The target was a DUF5071 domain-containing protein from an unclassified Bradyrhizobium.

Target sequence: MSERVTTKEQFFKLLLAAFPAQPEPARFFWREDRHDDDYEFRQDLLRLAGRQWTEIKIGDWTMVGRIGHTRELLEPATFLYYLPLLMLGAIDDPGYLDWALEAIVPLGRDRQPKSKWWMELLETISPDQIGILHDFLAFVRKNLLPVQETFVVTQEEVLTSEAEAFWDKLRASTTARTKR

Starting binder sequence: SYRALVRYIAALARAGYSHDEAFDRAEEFLYEYIRPTSPGASMEREDRDDGTAVFYVYDPKRDRYRPIIVR

This is the structural model for those sequences.
Amino acid sequence: MSERVTTKEQFFKLLLAAFPAQPEPARFFWREDRHDDDYEFRQDLLRLAGRQWTEIKIGDWTMVGRIGHTRELLEPATFLYYLPLLMLGAIDDPGYLDWALEAIVPLGRDRQPKSKWWMELLETISPDQIGILHDFLAFVRKNLLPVQETFVVTQEEVLTSEAEAFWDKLRASTTARTKR
Amino acid sequence: SYRALVRYIAALARAGYSHDEAFDRAEEFLYEYIRPTSPGASMEREDRDDGTAVFYVYDPKRDRYRPIIVR
């Protein structure tokens, strides 16, 4: 159970099951935050619109801008629709790993989900999708991180640890909430 | 490769090299072993208040810096 993902092909099958390519999202841009300063980012993000996540390469998104900012220009459900392309892209090309990892944690050093956008994301994401995030992080730790060293740490290792802590806490909280 | 560079920096730090010496040697490694297959690759450095250094490795193919935190 702890290592149900050992290949990219196995991971892709799990992604398709948890993140269906259809139906495509009903809304594209986040309805709550429409700053004029972000106009050019929104125009660039339209490169994703009308395409299934299976048709998009991670590089198409990285050209738009920093993931911590550009993800929140989308409706949370729309970000979740496209999220599998980030995980798959990082597995296919680990040079994007830190970018993909940053996409699944809140901004800020404390990694707290403070915004309304994050609250809606956490209400929208399914248990199966959270399970896939754990599978992704397990695959990353086993296969994609540089060899651990005492005197150095890479940004990918820092972000992996932060993502593990964030999503483990939510799993525990969700379980507690459903018990009486 | 990036992995090899990370291991080399760790070995220098384990051997007691200063951040100055480790950065210089890591940059030589990058120019000798990485730059031939990654033209434009480079390194930059930031010293932090807590006594650690960050070695930023520029990846020209992806136009991204990859930080390595050196204790």
């Amino acid at each position: 159970m702890s290592e149900r993902v050992t290949t990219k092909e196995q991971f892709f099958k799990l992604l398709l099951a948890a993140f269906p390519a259809q139906p495509e999202p009903a809304r594209f841009f986040w309805r709550e935050d429409r700053h004029d300063d972000d106009y050019e980012f929104r125009q660039d993000l339209l490169r994703l619109a009308g395409r299934q996540w299976t048709e998009i390469k991670i590089g198409d998104w990285t050209m738009v801008g920093r993931i911590g900012h550009t993800r929140e220009l989308l409706e949370p459900a729309t970000f979740l629709y496209y999220l599998p392309l980030l995980m798959l892209g990082a597995i296919d090309d680990p040079g994007y790993l830190d970018w993909a990892l940053e996409a699944i944690v809140p901004l800020g050093r404390d990694r707290q989900p403070k915004s309304k956008w994050w609250m809606e994301l956490l209400e929208t994401i399914s248990p199966d999708q959270i399970g896939i995030l754990h599978d992704f992080l397990a695959f990353v730790r086993k296969n994609l991180l540089p060899v651990q060293e005492t005197f150095v740490v890479t940004q990918e290792e820092v972000l992996t640890s932060e993502a593990e802590a964030f999503w483990d806490k939510l799993r525990a909280s969700t379980t507690a909430r459903t018990k009486r | 490769s990036y992995r090899a560079l990370v291991r080399y920096i760790a070995a220098l730090a384990r051997a007691g090299y200063s951040h100055d010496e480790a950065f210089d040697r890591a940059e030589e490694f990058l120019y000798e072993y990485i730059r031939p297959t990654s033209p434009g690759a480079s390194m930059e450095r930031e010293d932090r208040d807590d006594g650690t250094a960050v070695f930023y490795v520029y990846d020209p193919k992806r136009d991204r810096y990859r930080p390595i935190i050196v204790r």

All structures and outcomes described here were predicted computationally, and none was measured.

## Round 1

With Y2Q+R7K+R64H, predicted binding deteriorated sharply relative to the starting design. The binder's loop residue R64 had packed against target Y96 and W99 and formed a salt bridge with D98, whereas Y2 and R7, in the first helix, made only marginal contact. The variant could not be placed reliably. A shorter, largely neutral histidine probably gave up the salt bridge, although its effect was not isolated.

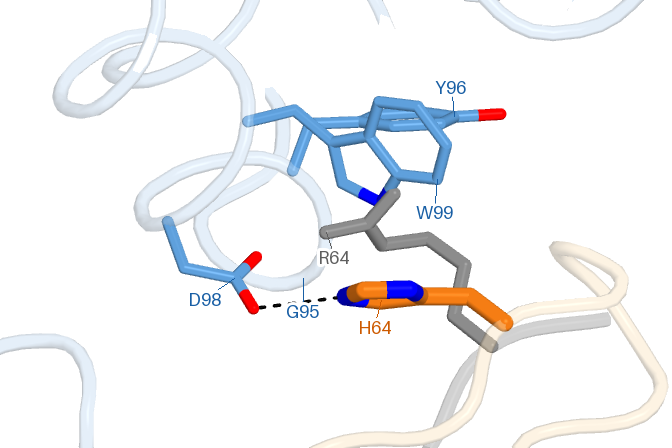
R64H beside target G95, Y96, D98 and W99, with the old side chain gray, the new one orange and target residues blue. These views use one predicted model apiece and draw its polar contacts as dashes; the text goes by what most predictions agree on, which may be fewer bonds.

## Round 2

For R14E+T37V+Y65F, predicted affinity stayed level with the starting design. In the binder's first helix, E14 lost arginine's salt bridge to target E149 but still packed against F151, suggesting that the charge pair was dispensable. Position 37 remained without steady contact, and position 65 only grazed target D98.

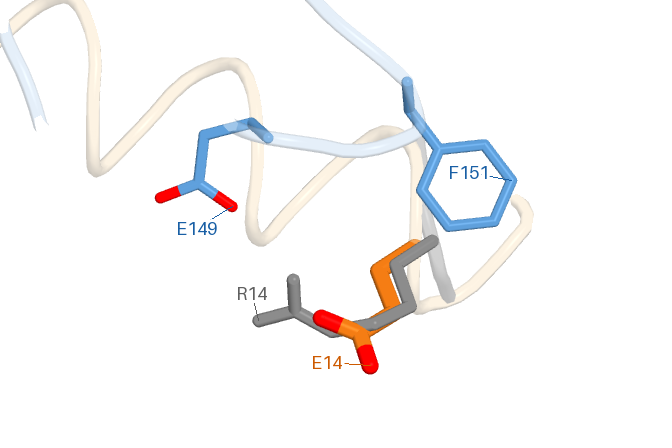
R14E with target E149 and F151.

## Round 3

The R14D+I68N variant was predicted to bind far less avidly than the starting design, and its position on the target was uncertain. Aspartate may have been too short to retain the packing on target F151 that glutamate had preserved. Alternatively, a polar asparagine may have unsettled the binder's third strand, where I68 had lightly touched target V152 and V153.

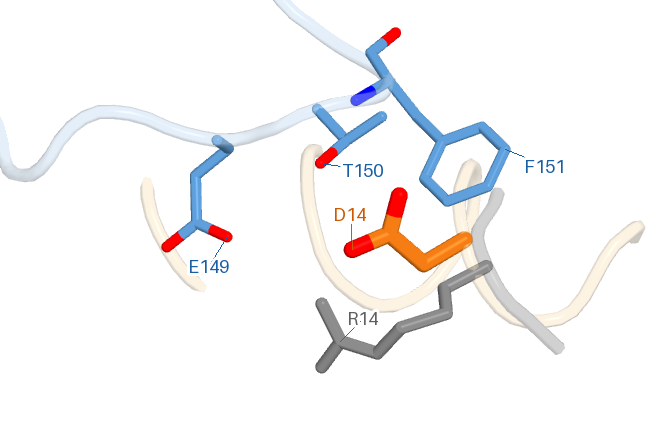
R14D, overlaid on the earlier design's pose, with target E149, T150 and F151.

## Round 4

R3G+R66K was expected to bind on par with the starting design. Glycine removed the first-helix contacts of binder R3 with target L145 and P146. On the third strand, K66 kept the salt bridge to target E156 and added one to D98, plus a hydrogen bond to the G95 backbone. Binder K61 also paired with target D93. Gains and losses may have cancelled.

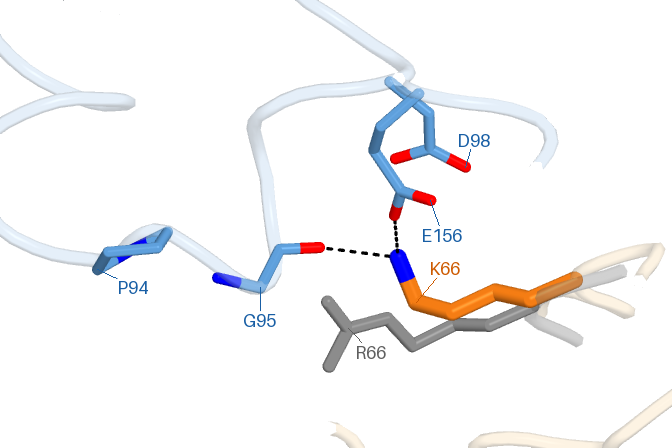
R66K with target P94, G95, D98 and E156.

## Round 5

Introducing R3L+R7M left the binder, by prediction, about as tight a partner as the starting design. L3 lost the hydrogen bond to the target's L145 backbone but still packed on P146, which binder V6 now also contacted and M7 brushed. Nonpolar contact with this proline appeared to be an adequate substitute.

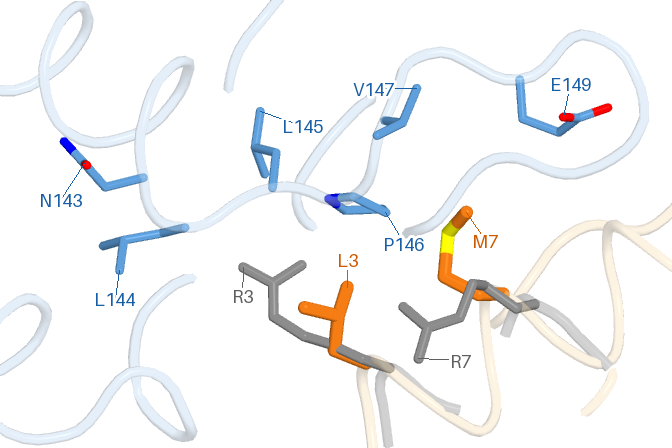
R3L+R7M with target N143 through V147 and E149.

## Round 6

With R3Q+R62K, predicted binding deteriorated relative to the starting design, and no dependable pose emerged. The binder's loop residue R62 had formed a salt bridge with target D93 and lain against G95 and Y96. Since position 3 had accepted glycine and leucine, the likelier cause was lysine, which keeps the charge but lacks arginine's flat end group.

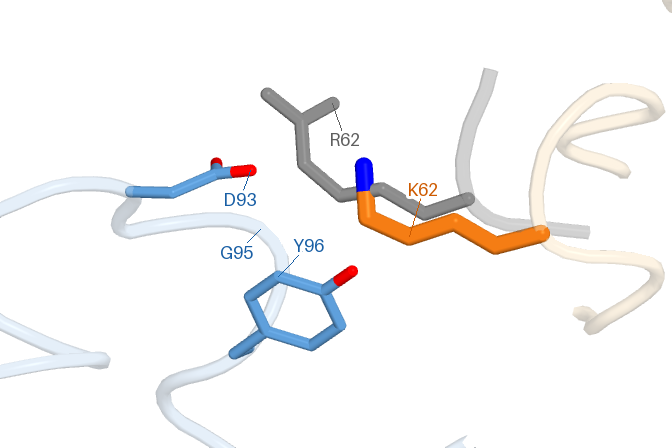
R62K with target D93, G95 and Y96.

## Round 7

For R66K+P67A, predicted affinity rose above that of the starting design. Where binder R66 had engaged only target E156, K66 also paired with D98, packed on G95 and hydrogen-bonded to its backbone. A67 retained proline's backbone hydrogen bond and packing with target Q155. Alanine generally fits a strand better than proline, but neither mutation was tested alone. Both were carried forward.

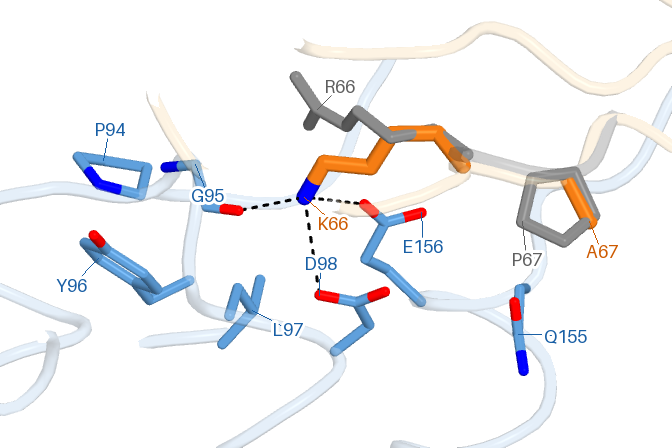
R66K+P67A with target P94 through D98, Q155 and E156.

## Round 8

The R14E+R62Y+K66R variant was predicted to bind about as well as the best design so far, now that of round 7. Binder Y62 replaced the salt bridge to target D93 with a hydrogen bond, packed on D93, G95 and Y96, and bonded through its backbone to W99. Binder K61 paired with D93 instead. These gains may have offset E14's loss of target E149 and R66's loss of G95 and D98. Nothing was retained.

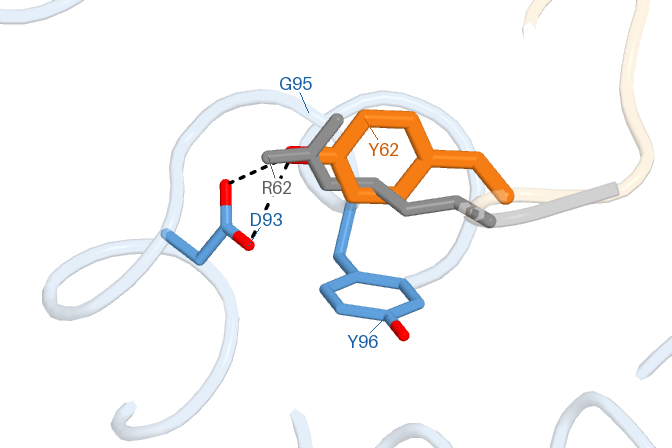
R62Y with target D93, G95 and Y96.

## Round 9

A10H+R71H was expected to bind much more weakly than the best design so far, and the model found no convincing placement. In the first helix, binder A10 had packed against target E149 and V152, where a histidine ring may not have fitted. The terminal R71 had packed and paired its backbone with target F151, so that change could also have contributed.

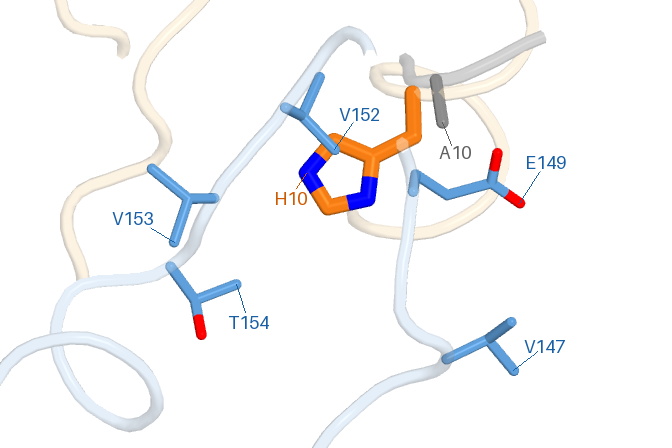
A10H, overlaid on the earlier design's pose, with target V147, E149 and V152 through T154.

## Round 10

Introducing R62H+I69L made the binder neither a tighter nor a looser predicted partner than the best design so far. Binder H62 hydrogen-bonded to target D93 and packed on D93, G95 and Y96, while K61 supplied the salt bridge. A flat, polar side chain again seemed sufficient. On the third strand, L69 preserved the backbone pairing and packing with target V153.

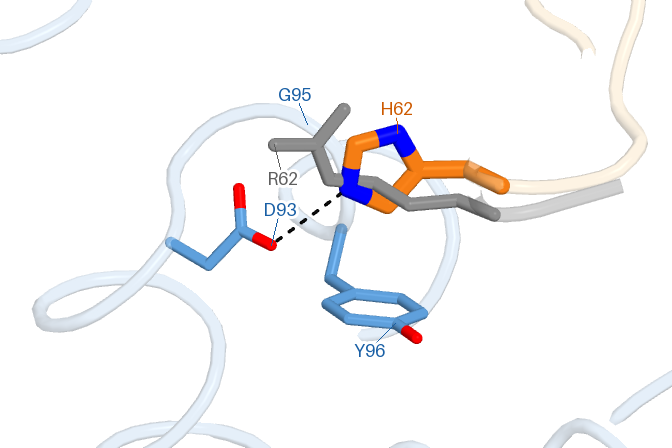
R62H with target D93, G95 and Y96.

## Round 11

With R3Y+I69Y, predicted binding remained comparable to the best design so far. Binder R3 had hydrogen-bonded to the backbone of target L144 and L145; Y3 kept the former bond and packed on P146. Binder Y69 stayed paired with target V153 and extended its packing to T154, Q155 and V158. The larger footprint brought no evident advantage.

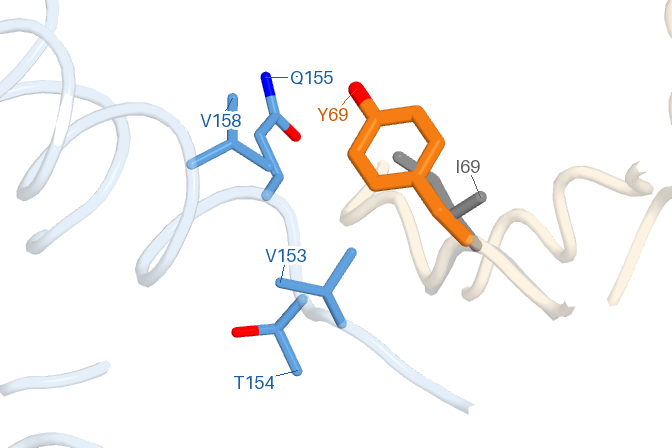
I69Y with target V153, T154, Q155 and V158.

## Round 12

For S1M+R62Y+D63N, predicted affinity rose above that of the best design so far. Binder Y62 repeated its round 8 contacts, and K61 again paired with target D93. Binder D63 had made no steady contact, but N63 hydrogen-bonded to the backbone of target T62 and packed on target M63. Unlike aspartate, asparagine can donate a hydrogen bond from its side chain, which may explain this.

Binder M1 made no lasting contact. The first helix gained contacts with target E156 and V147 while losing others with L145, T154 and F151. No single mutation could be credited, and all three were carried forward.

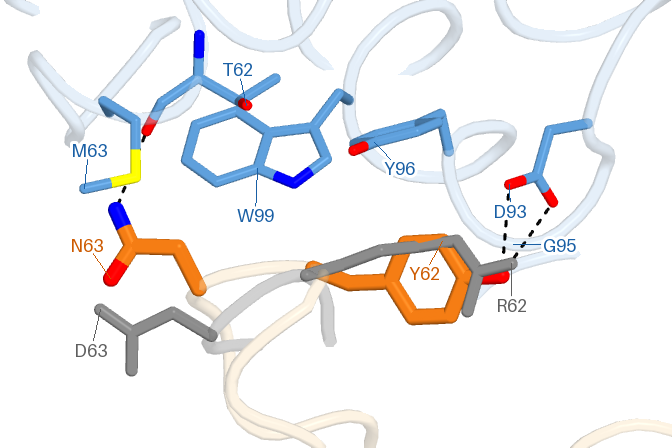
Binder R62Y+D63N with target T62, M63, D93, G95, Y96 and W99.

## Round 13

The R3K+I69K variant was predicted to bind far less avidly than the best design so far, now that of round 12, and had no well-defined pose. Binder R3 had hydrogen-bonded to the target's L144 backbone, but this position had tolerated varied replacements. The more plausible cause was the charge of K69 beside the nonpolar target V153, where isoleucine, leucine and tyrosine had all packed.

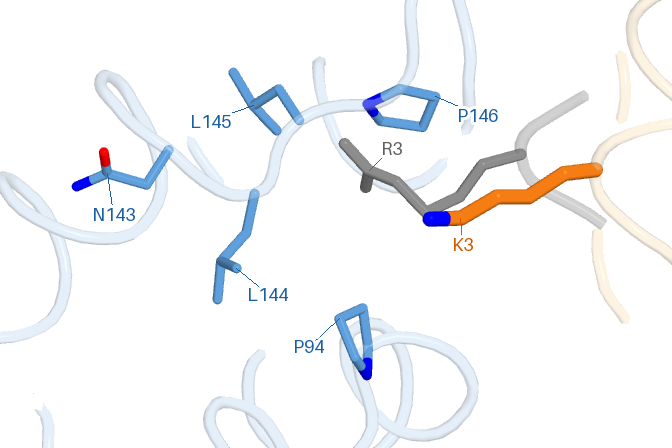
R3K with target P94 and N143 through P146.

## Round 14

R14Y+R64Y+K66E was expected to bind much more weakly than the best design so far, and could not be docked with confidence. The mutations removed the charges behind salt bridges from binder R14 to target E149, R64 to D98 and E102, and K66 to D98. Because the R14 pairing had appeared dispensable, the latter changes were the stronger suspects, especially with E66 likely to repel D98.

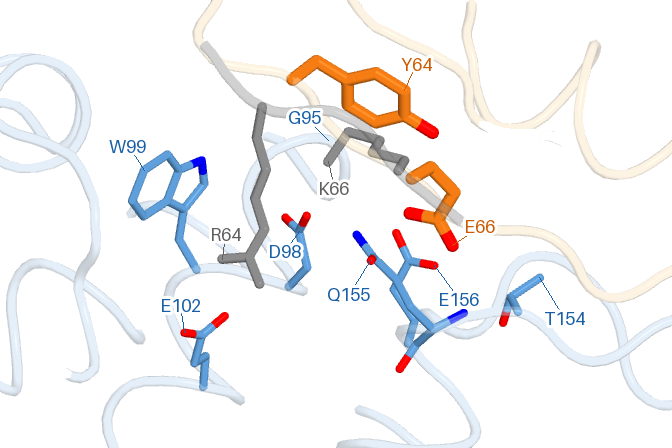
R64Y+K66E, overlaid on the earlier design's pose, with target G95, D98, W99, E102 and T154 through E156.

## Round 15

Introducing Y2R+N63G made the binder a much looser predicted partner than the best design so far. Binder R2 turned tyrosine's hydrogen bond with target E156 into a salt bridge, but G63 lost the contacts with target T62 and M63. The pose shifted, and binder R3 and V6 lost their contacts with target L144, P146 and V147. Either a displaced helix or a more flexible loop could have outweighed the new charge pair.

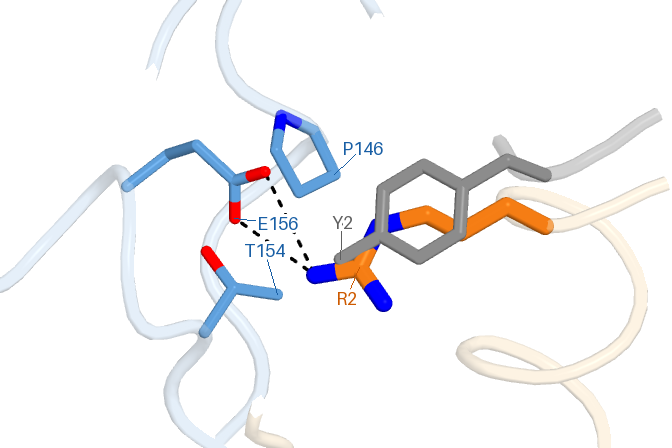
Y2R with target P146, T154 and E156.

## Round 16

With Y62M+I69M, predicted binding deteriorated sharply relative to the best design so far. Binder M69 kept isoleucine's contacts with target V153. Binder M62 packed on target Y96 and W99 but lost tyrosine's hydrogen bonds and its contact with D93 and G95. Neighboring K61 lost its bond to target Y96, and N63 released target T62 and M63. Despite new contacts from binder R3 and K66, this pointed to the loop as the likely source of the decline.

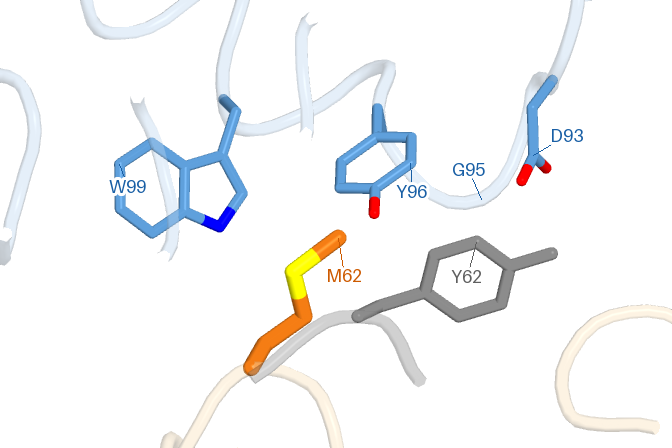
Y62M with target D93, G95, Y96 and W99.

## Final design and target preferences

The best design overall came from round 12 and carried S1M+R62Y+D63N+R66K+P67A. It was predicted to bind far better than the starting design, with a confidently modelled interface.

Final binder sequence: MYRALVRYIAALARAGYSHDEAFDRAEEFLYEYIRPTSPGASMEREDRDDGTAVFYVYDPKYNRYKAIIVR

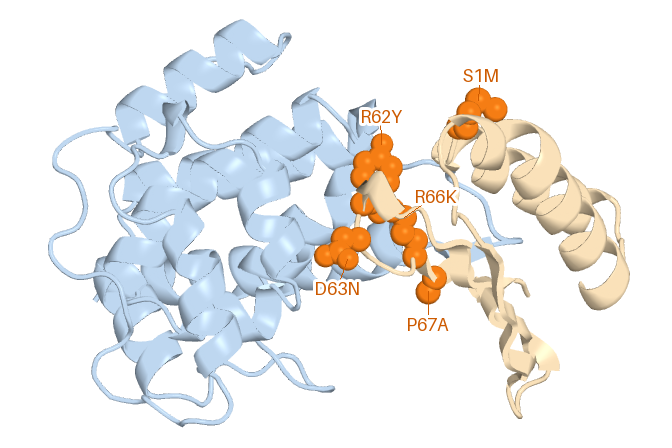
The whole final complex, with the target pale blue, the binder pale orange and side chains that differ from the start as orange spheres.

The predictions favored a binder strand that paired its backbone with target F151, V153 and Q155 through positions 71, 69 and 67. Alanine served at 67, and nonpolar residues at 68 and 70 covered target V152. Position 69 accepted isoleucine, leucine or tyrosine.

Facing the target's acidic D93, D98 and E102, the predictions favored positive charge at binder positions 61, 64 and 66. Position 62 appeared to need a flat side chain able to hydrogen-bond with D93 (tyrosine, histidine or arginine), and asparagine at 63 extended the interface to target T62 and M63. In the first helix, the best design kept Y2 against target E156, V6 against P146 and V147, and a small residue at 10, while positions 3 and 14 were more permissive.

The predictions argued against lysine or methionine at 62, loss of positive charge at 64 or 66, asparagine at 68, lysine at 69, bulk at 10, and arginine at 2 with glycine at 63. These remain inferences, because every mutation was tested in combination with others.